The target is the ATPase subunit of a glycine betaine/L-proline ABC transporter from Enterobacteriaceae, or possibly one domain of it. The site consists of helical and loop segments near the start of the chain, together with nearby strands and loops.

Target sequence: MQAGDVTDQQPTITVQRSTPLQEAFATMDDNDMRSVTVVDEDGKPLGFVKRREARGATGRCEEMLHTFKVTGKAEENLRVVLSKLYEHNTVWMPIVDEEGRYSGEISQDYIADYLSSGRTRRRLNP

The starting binder is a 125-residue nanobody: QVQLQESGGGLVQAGGSLRLSCAASGRTIEYLAMGWFRKAPGKEREFVAAISSSSGSTYYADSVKGRFAFSRDNAKNTVYLQMNSLKPEDTAVYYCVASYGNYGRYDREVKYQYWGQGTQVTVSS

Predicted starting complex, target first:
């Protein structure tokens, strides 16, 4: 089972580098998200913005990026993804497709729930 | 929240044309990827068309390429699906959909957070 098999069943919510931080906040607020991935014009992940820091902020998302600790690939086996989470001391990571585009994100809890209950619709929570 | 309202459906003879509209409220469509899905009786809902939020690039299901044109009017917060050379198999309820920044998987329903109520298109022989 590959990471892409999981992320293909998830909503994909991102903002662009030029998106105003106020709009990024609204996006996170509308979807009850703590953070949102920021992508470039080709959909490739640049980093993420946190909801708390975007509240009331001015400027564009690219001005307030946090970097990912690690990135997974859609073709990687879930065991490789779990190993990466452990090795980088993080509970979640973004997944990219073969073109490097953001496909979703995976956490330890999401993988466990997916495998134990079959397909579960769930909002990812970094 | 984003609210989507479709209009422009109706009855048309094969070979004819219709233009569907989808008016958005709650948020500007400027930062949204938008699309159309359709549901015919006895069939699963299927992807029709999408437009990217960033580039304005359009994507079409093979069954509608060359016949349908998707466009966006940011000033009216509305998108349009121009449907030409309509066929009986185009008969369906058409749903407007929206997503924040969906890339690469425009044909997957789960990638769209907002859905309209649908508008009926009926193409007679």
């Amino acid at each position: 089972m590959q990471a892409g098999d999981v992320t293909d069943q998830q909503p994909t919510i991102t903002v662009q580098r030029s998106t105003p931080l106020q709009e990024a906040f609204a996006t996170m607020d509308d979807n009850d998200m703590r953070s949102v991935t920021v992508v470039d014009e080709d959909g490739k992940p640049l980093g993420f913005v946190k909801r708390r820091e975007a509240r009331g902020a001015t400027g564009r998302c690219e001005e307030m990026l946090h970097t990912f600790k690690v990135t997974g690939k859609a073709e990687e086996n879930l065991r490789v993804v779990l190993s990466k989470l452990y090795e980088h001391n993080t509970v979640w990571m973004p997944i990219v497709d073969e073109e490097g585009r953001y496909s979703g994100e995976i956490s330890q809890d999401y993988i466990a729930d997916y495998l134990s209950s079959g397909r579960t619709r769930r909002r990812l929570n970094p | 929240q984003v609210q989507l309202q479709e209009s422009g459906g109706g009855l048309v003879q094969a070979g004819g044309s219709l233009r569907l509209s989808c008016a958005a409220s709650g948020r500007t469509i400027e930062y949204l990827a938008m699309g159309w899905f359709r549901k015919a009786p006895g069939k699963e809902r299927e992807f029709v068309a999408a437009i990217s939020s960033s580039s304005g690039s359009t994507y079409y299901a093979d069954s509608v390429k060359g016949r349908f044109a998707f466009s966006r009017d940011n000033a009216k917060n509305t998108v349009y699906l121009q449907m030409n050379s309509l066929k009986p198999e185009d008969t369906a309820v058409y749903y407007c959909v929206a997503s924040y920044g969906n890339y690469g998987r425009y044909d997957r329903e789960v990638k769209y957070q907002y859905w309209g109520q649908g508008t009926q298109v009926t193409v007679s022989s």

Numbering runs sequentially along each chain and follows no antibody scheme. All structures and binding effects described here are computed, not measured. Each step edits the incumbent, the best design so far, and only edits that improve on it are carried forward.

Step 1 makes S57R in CDR2, where the serine has no stable contact with the target. Predicted binding is flat against the incumbent. The arginine finds no partner either, which probably explains the indifference.

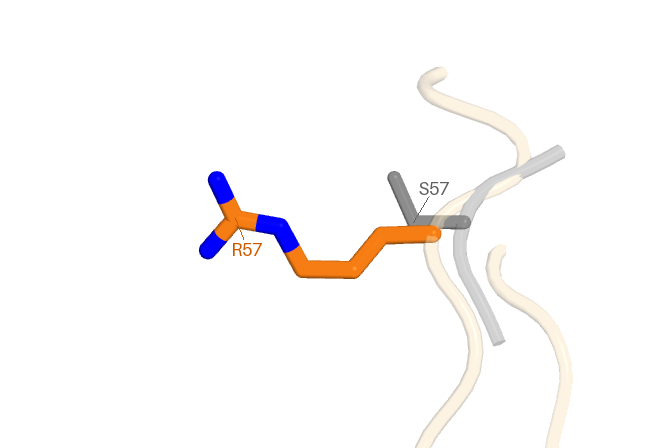
Binder edit S57R, with no target residue near enough to draw; close-ups show old side chains in gray, new ones in orange and target residues in blue. Each close-up shows one of several predicted models, with close polar atoms joined by dashes; some don't hold up in repeat predictions, and the text doesn't count them.

Step 2 pairs R27H in CDR1 with R108Y in CDR3. R27 forms a salt bridge with target D30, while R108 grazes target D8 and Q9. Predicted binding comes out far weaker, and the variant cannot be placed reliably. Losing positive charge beside acidic residues is a plausible cause, though the two effects cannot be separated.

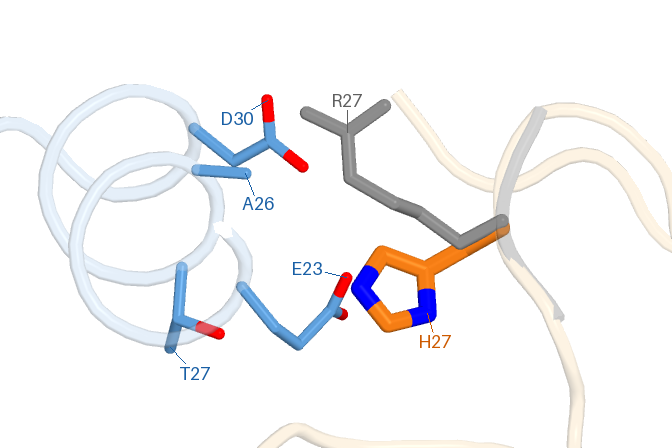
R27H overlaid on the earlier design's pose, with target E23, A26, T27 and D30.

Step 3 makes Y31R in CDR1, replacing a ring that rests on target T19, P20 and E23. Judged against the incumbent, the modelled hold is far looser. No dependable pose emerges, suggesting that a charge near target E23 cannot replace a broad aromatic face against the proline.

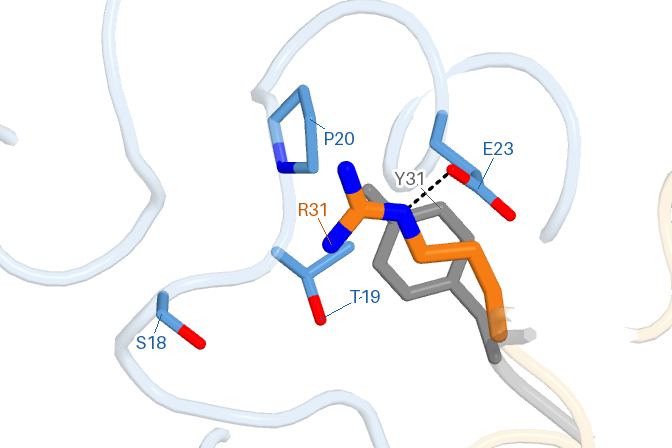
Y31R with target S18, T19, P20 and E23.

Step 4 combines K111W and Q113F in CDR3. K111 hydrogen-bonds to the backbone of target T7 and Q10 and to target T12, while Q113 lies against target I13. The pair would seem to leave predicted affinity far lower. The binding geometry becomes uncertain, perhaps because bulky rings cannot reproduce the lysine's polar network.

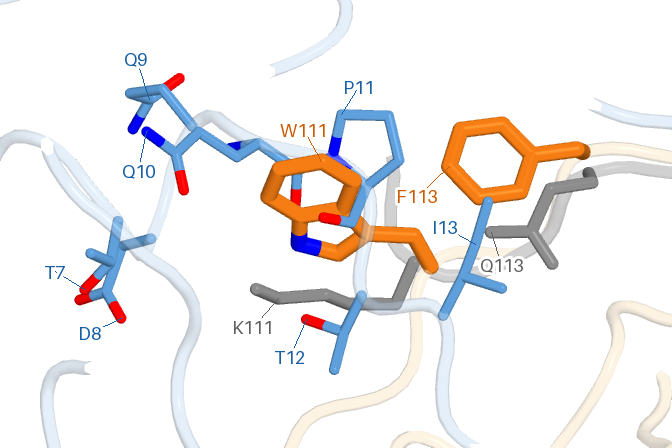
K111W and Q113F overlaid on the earlier pose, with target T7 through I13.

Step 5 makes R105Y in CDR3, removing a salt bridge with target D8. It is best read as a neutral edit for predicted binding. The tyrosine hydrogen-bonds to target D97 and leans on target S103, while binder V110 leaves target Q9. The gains and losses appear to cancel.

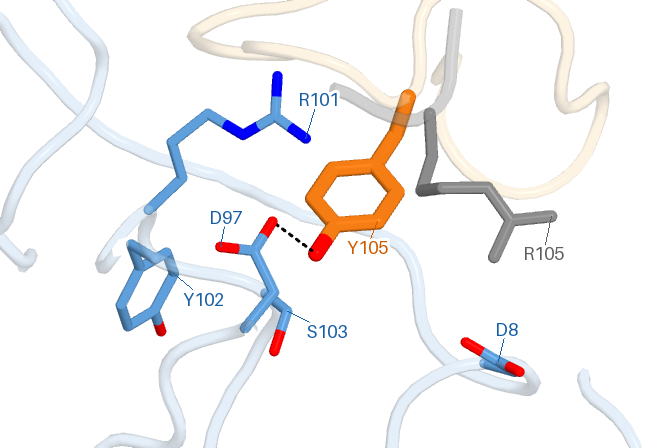
R105Y with target D8, D97 and S103.

Step 6 introduces N102D and G104A in CDR3. N102 only brushes target T12, and G104 has no lasting contact. This binder is predicted to grip better and becomes the incumbent. D102 makes a backbone hydrogen bond to target T14, while A104 pairs its backbone with that of target Y102 and touches target S103. Binder G101 gains a backbone pairing with target T14, and binder Y103 moves from target V39 and G43 to T12. Better main-chain pairing is the likely benefit, but neither edit can claim it alone.

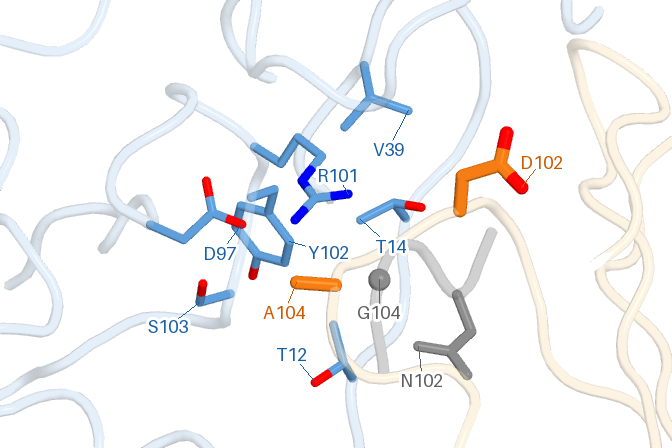
N102D and G104A with target T12, T14, Y102 and S103.

Step 7 makes Y100A and G101Q in CDR3. Both original residues bond to the backbone of target T14, and Y100 also contacts target I13, T27 and D30. Computed binding is sharply down against the incumbent, with no trustworthy pose. Removing the ring and constraining the adjacent backbone could each unseat the loop.

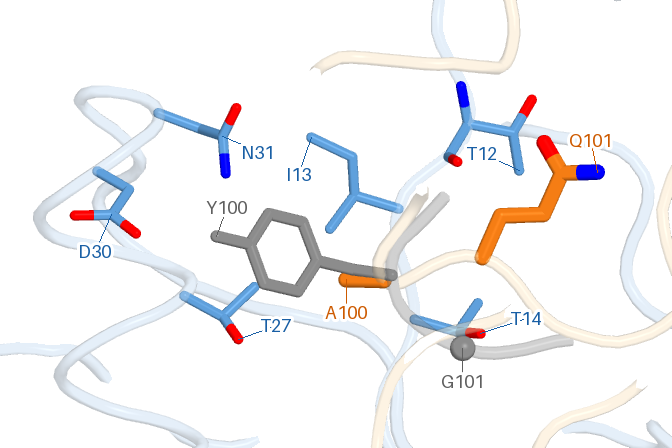
Y100A and G101Q with target I13, T14, T27 and D30.

Step 8 joins S53W in CDR2 with D102F in CDR3. S53 hydrogen-bonds to target Q16, and D102 to target T14. Predicted binding comes out weaker. W53 settles against target Q16 and V39, but F102 makes only glancing contact, and binder A104 loses its backbone bond to target Y102. The added bulk may disturb the seating of CDR3.

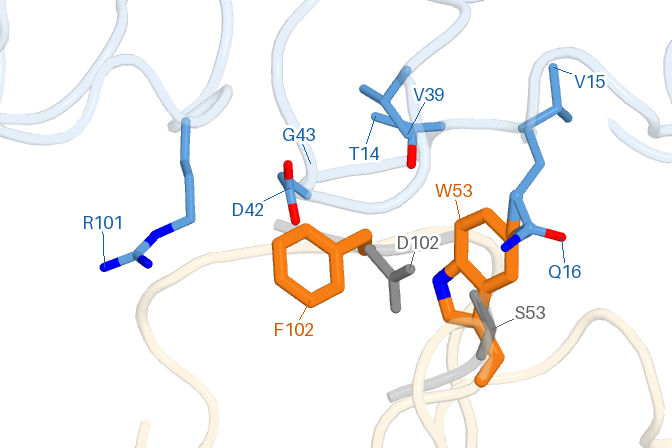
S53W and D102F with target T14, Q16 and V39.

Step 9 makes S53A alone, replacing the same serine bonded to target Q16. The modelled hold is firmer, and the edit is kept. A53 scarcely reaches target Q16, and binder S54 loses contact with it too. The serine's bonds look dispensable, but the contacts do not explain the gain.

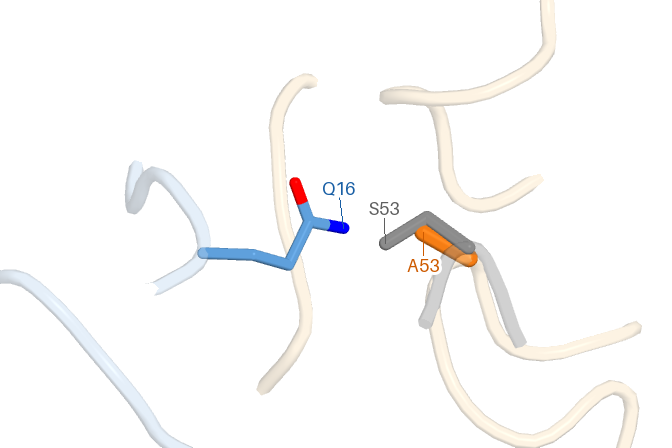
S53A with target Q16.

Step 10 makes Y100M, where the tyrosine lies on target I13 and T27 and bonds to the backbone of target T14. Predicted affinity appears far lower. Methionine retains those contacts, although binder Y103 loses target Y102 and binder S54 regains target Q16. These shifts hardly account for so large a drop; the ring's shape and rigidity may matter.

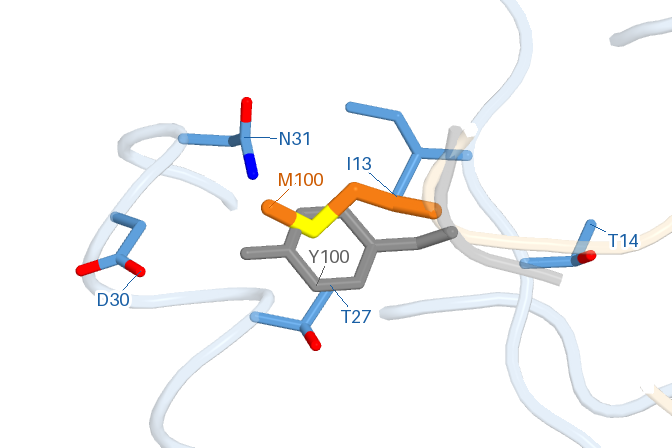
Y100M with target I13, T14 and T27.

Step 11 makes Y103F in CDR3, removing the hydroxyl from a ring that touches target T12 and Y102. It counts as a predicted upgrade and joins the incumbent. F103 keeps only the contact with target T12, so no new interaction explains the result. Possibly the hydroxyl is costly to shield from water.

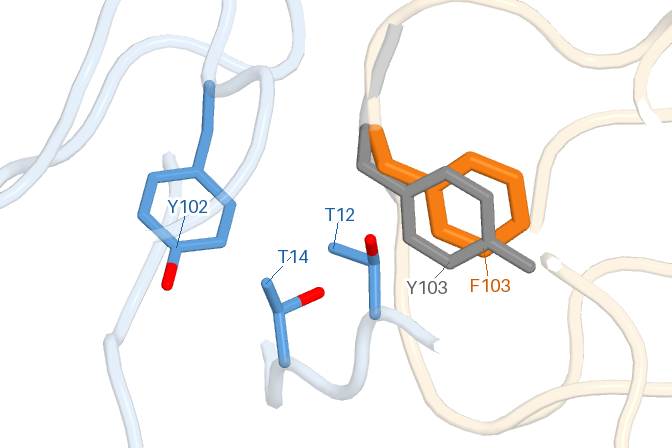
Y103F with target T12, T14 and Y102.

Step 12 combines Y31H and Y100N. Y31 covers target T19, P20 and E23, and Y100 engages target I13, T14 and T27. Predicted binding is steeply down against the incumbent. The variant has no well-defined placement, plausibly because smaller, more polar side chains cover both patches poorly.

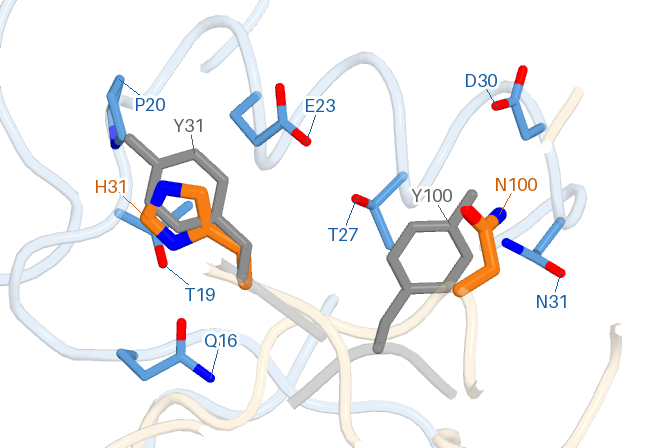
Y31H and Y100N overlaid on the earlier pose, with target T19, P20, E23 and T27.

Step 13 pairs G101Q with R105S. The glycine bonds to the backbone of target T14, and the arginine forms a salt bridge with target D8. Computed binding comes out far weaker. Q101 engages target T12, but binder positions 100 and 101 both lose their backbone-to-backbone pairing with target T14, and S105 hardly meets target D8. Since R105Y gives up the salt bridge without net cost, suspicion falls on G101Q, although serine also lacks the tyrosine's compensating contacts.

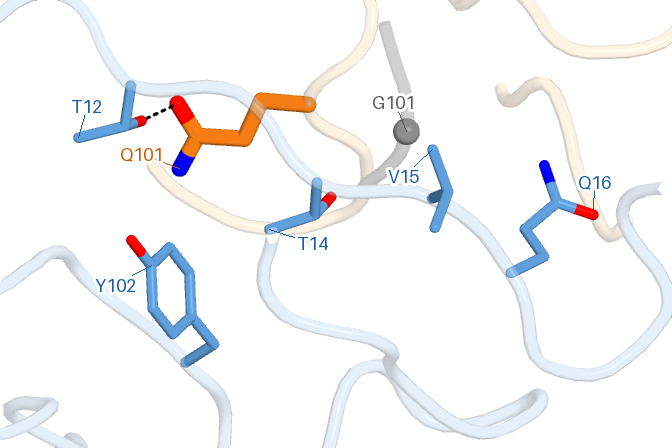
G101Q with target T12, T14 and Q16.

Step 14 makes Y31H alone, at the ring lying over target T19, P20 and E23. Judged against the incumbent, the predicted hold is looser. Histidine trades that packing for a hydrogen bond to target Q16, and binder R108 loses a bond to target Q9. The smaller, polar ring probably covers too little of the patch.

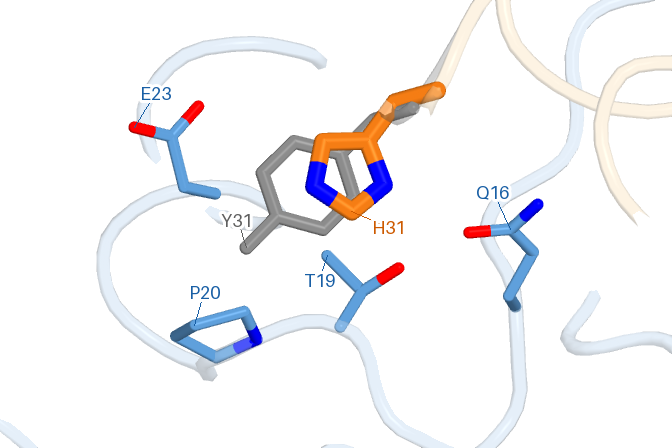
Y31H with target Q16, T19, P20 and E23.

Step 15 makes S54N in CDR2 and V110E in CDR3. S54 touches target E41, and V110 sits against target Q9, Q10 and P11. The edits would seem to leave modelled affinity lower. N54 adds contacts with target Q16 and the backbone of target D40, but E110 retains only target Q9, and binder R108 loses its bonds to target D8 and Q9. Replacing nonpolar packing with a charge near acidic target D8 may outweigh the gains.

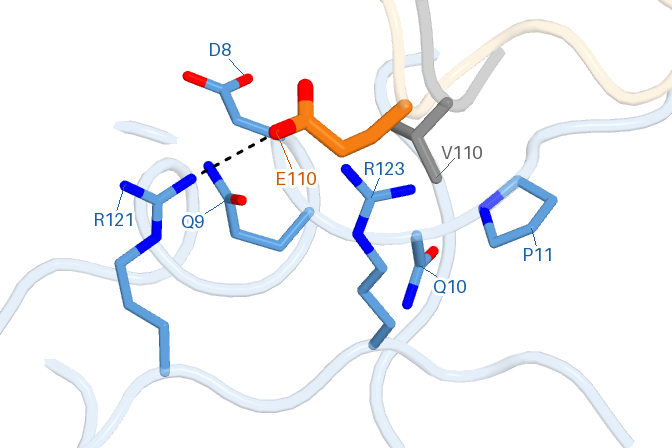
V110E with target D8, Q9, Q10 and P11.

Step 16 combines Y31W in CDR1 with S99G in CDR3. Y31 rests on target T19, P20 and E23, and S99 hydrogen-bonds to the backbone of target T12. The pair amounts to a predicted upgrade and is carried forward. W31 extends the packing to target S18, G99 makes no persistent contact, and binder D102 gains a hydrogen bond to target Q16. The wider ring, a more flexible CDR3 or both may be responsible.

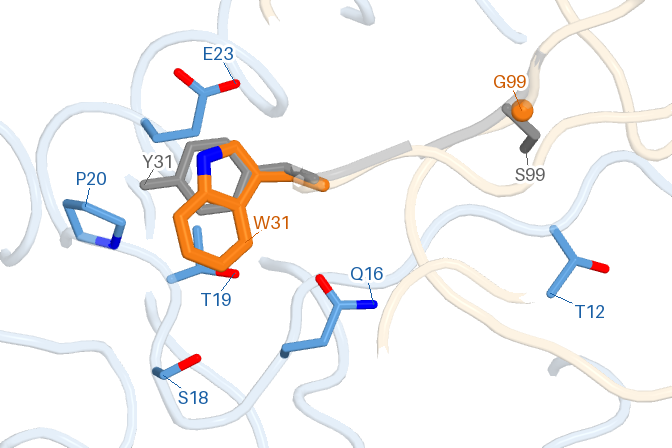
Y31W and S99G with target T12, S18, T19, P20 and E23.

Step 17 makes G101D, at the glycine paired with the backbone of target T14. This binder is predicted to grip far worse. D101 merely skims target T12 and T14, and binder Y100 and D102 also lose their bonds to target T14. Together with the glutamine variants, this suggests that a side chain here disrupts the pairing.

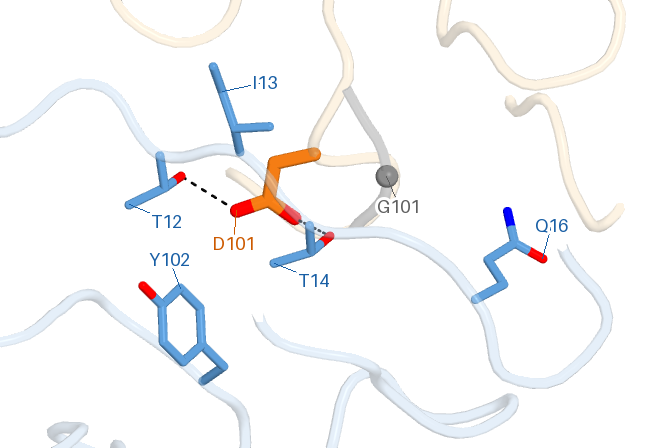
G101D with target T12, I13 and T14.

Step 18 makes R108I, replacing an arginine that hydrogen-bonds to the backbone of target D8. Predicted binding is far down against the incumbent, and no reliable complex results. An isoleucine side chain offers neither a hydrogen-bond donor nor a positive charge, and either may be needed beside this aspartate.

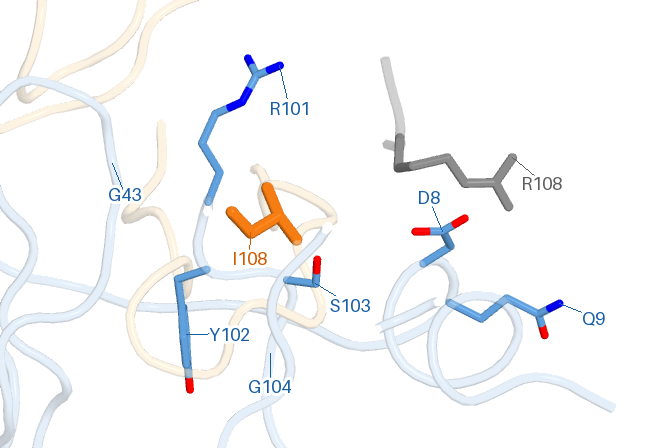
R108I overlaid on the earlier pose, with target D8 and Q9.

The best design is the incumbent from step 16, carrying Y31W, S53A, S99G, N102D, Y103F and G104A. It is predicted to bind far better than the starting nanobody, and its interface is modelled with confidence.

Final sequence: QVQLQESGGGLVQAGGSLRLSCAASGRTIEWLAMGWFRKAPGKEREFVAAISASSGSTYYADSVKGRFAFSRDNAKNTVYLQMNSLKPEDTAVYYCVAGYGDFARYDREVKYQYWGQGTQVTVSS

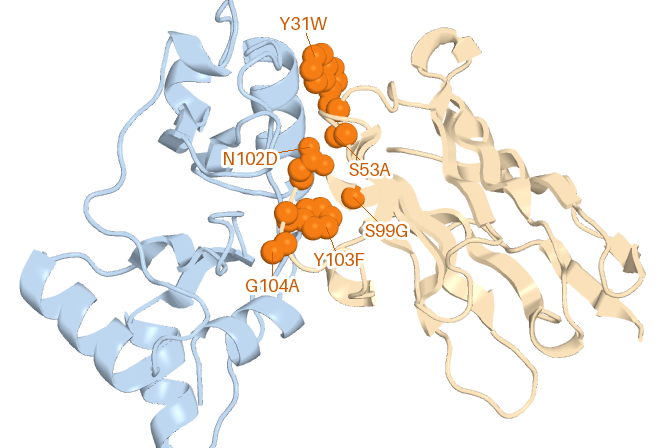
The final complex, with the target in pale blue, the binder in pale orange and side chains that differ from the start as orange spheres.

The predictions favor a binder whose CDR3 backbone bonds to target T14 and Y102. That arrangement is best served by tyrosine at binder position 100, glycine at 101 and phenylalanine at 103, with D102 and A104 supported as a pair. Binder position 31 prefers a large aromatic ring over target T19, P20 and E23, and alanine suits position 53. Along target T7 to T12, the models favor keeping binder R108. Binder K111, nonpolar V110 and R27, which bridges to target E23 and D30, also look worth keeping, though that evidence comes from paired edits.

Binder position 57 tolerates arginine, and 105 tolerates tyrosine. The predictions disfavor shrinking or removing the rings at binder positions 31 and 100, adding a side chain at 101, and replacing R108 or K111 with hydrophobic bulk.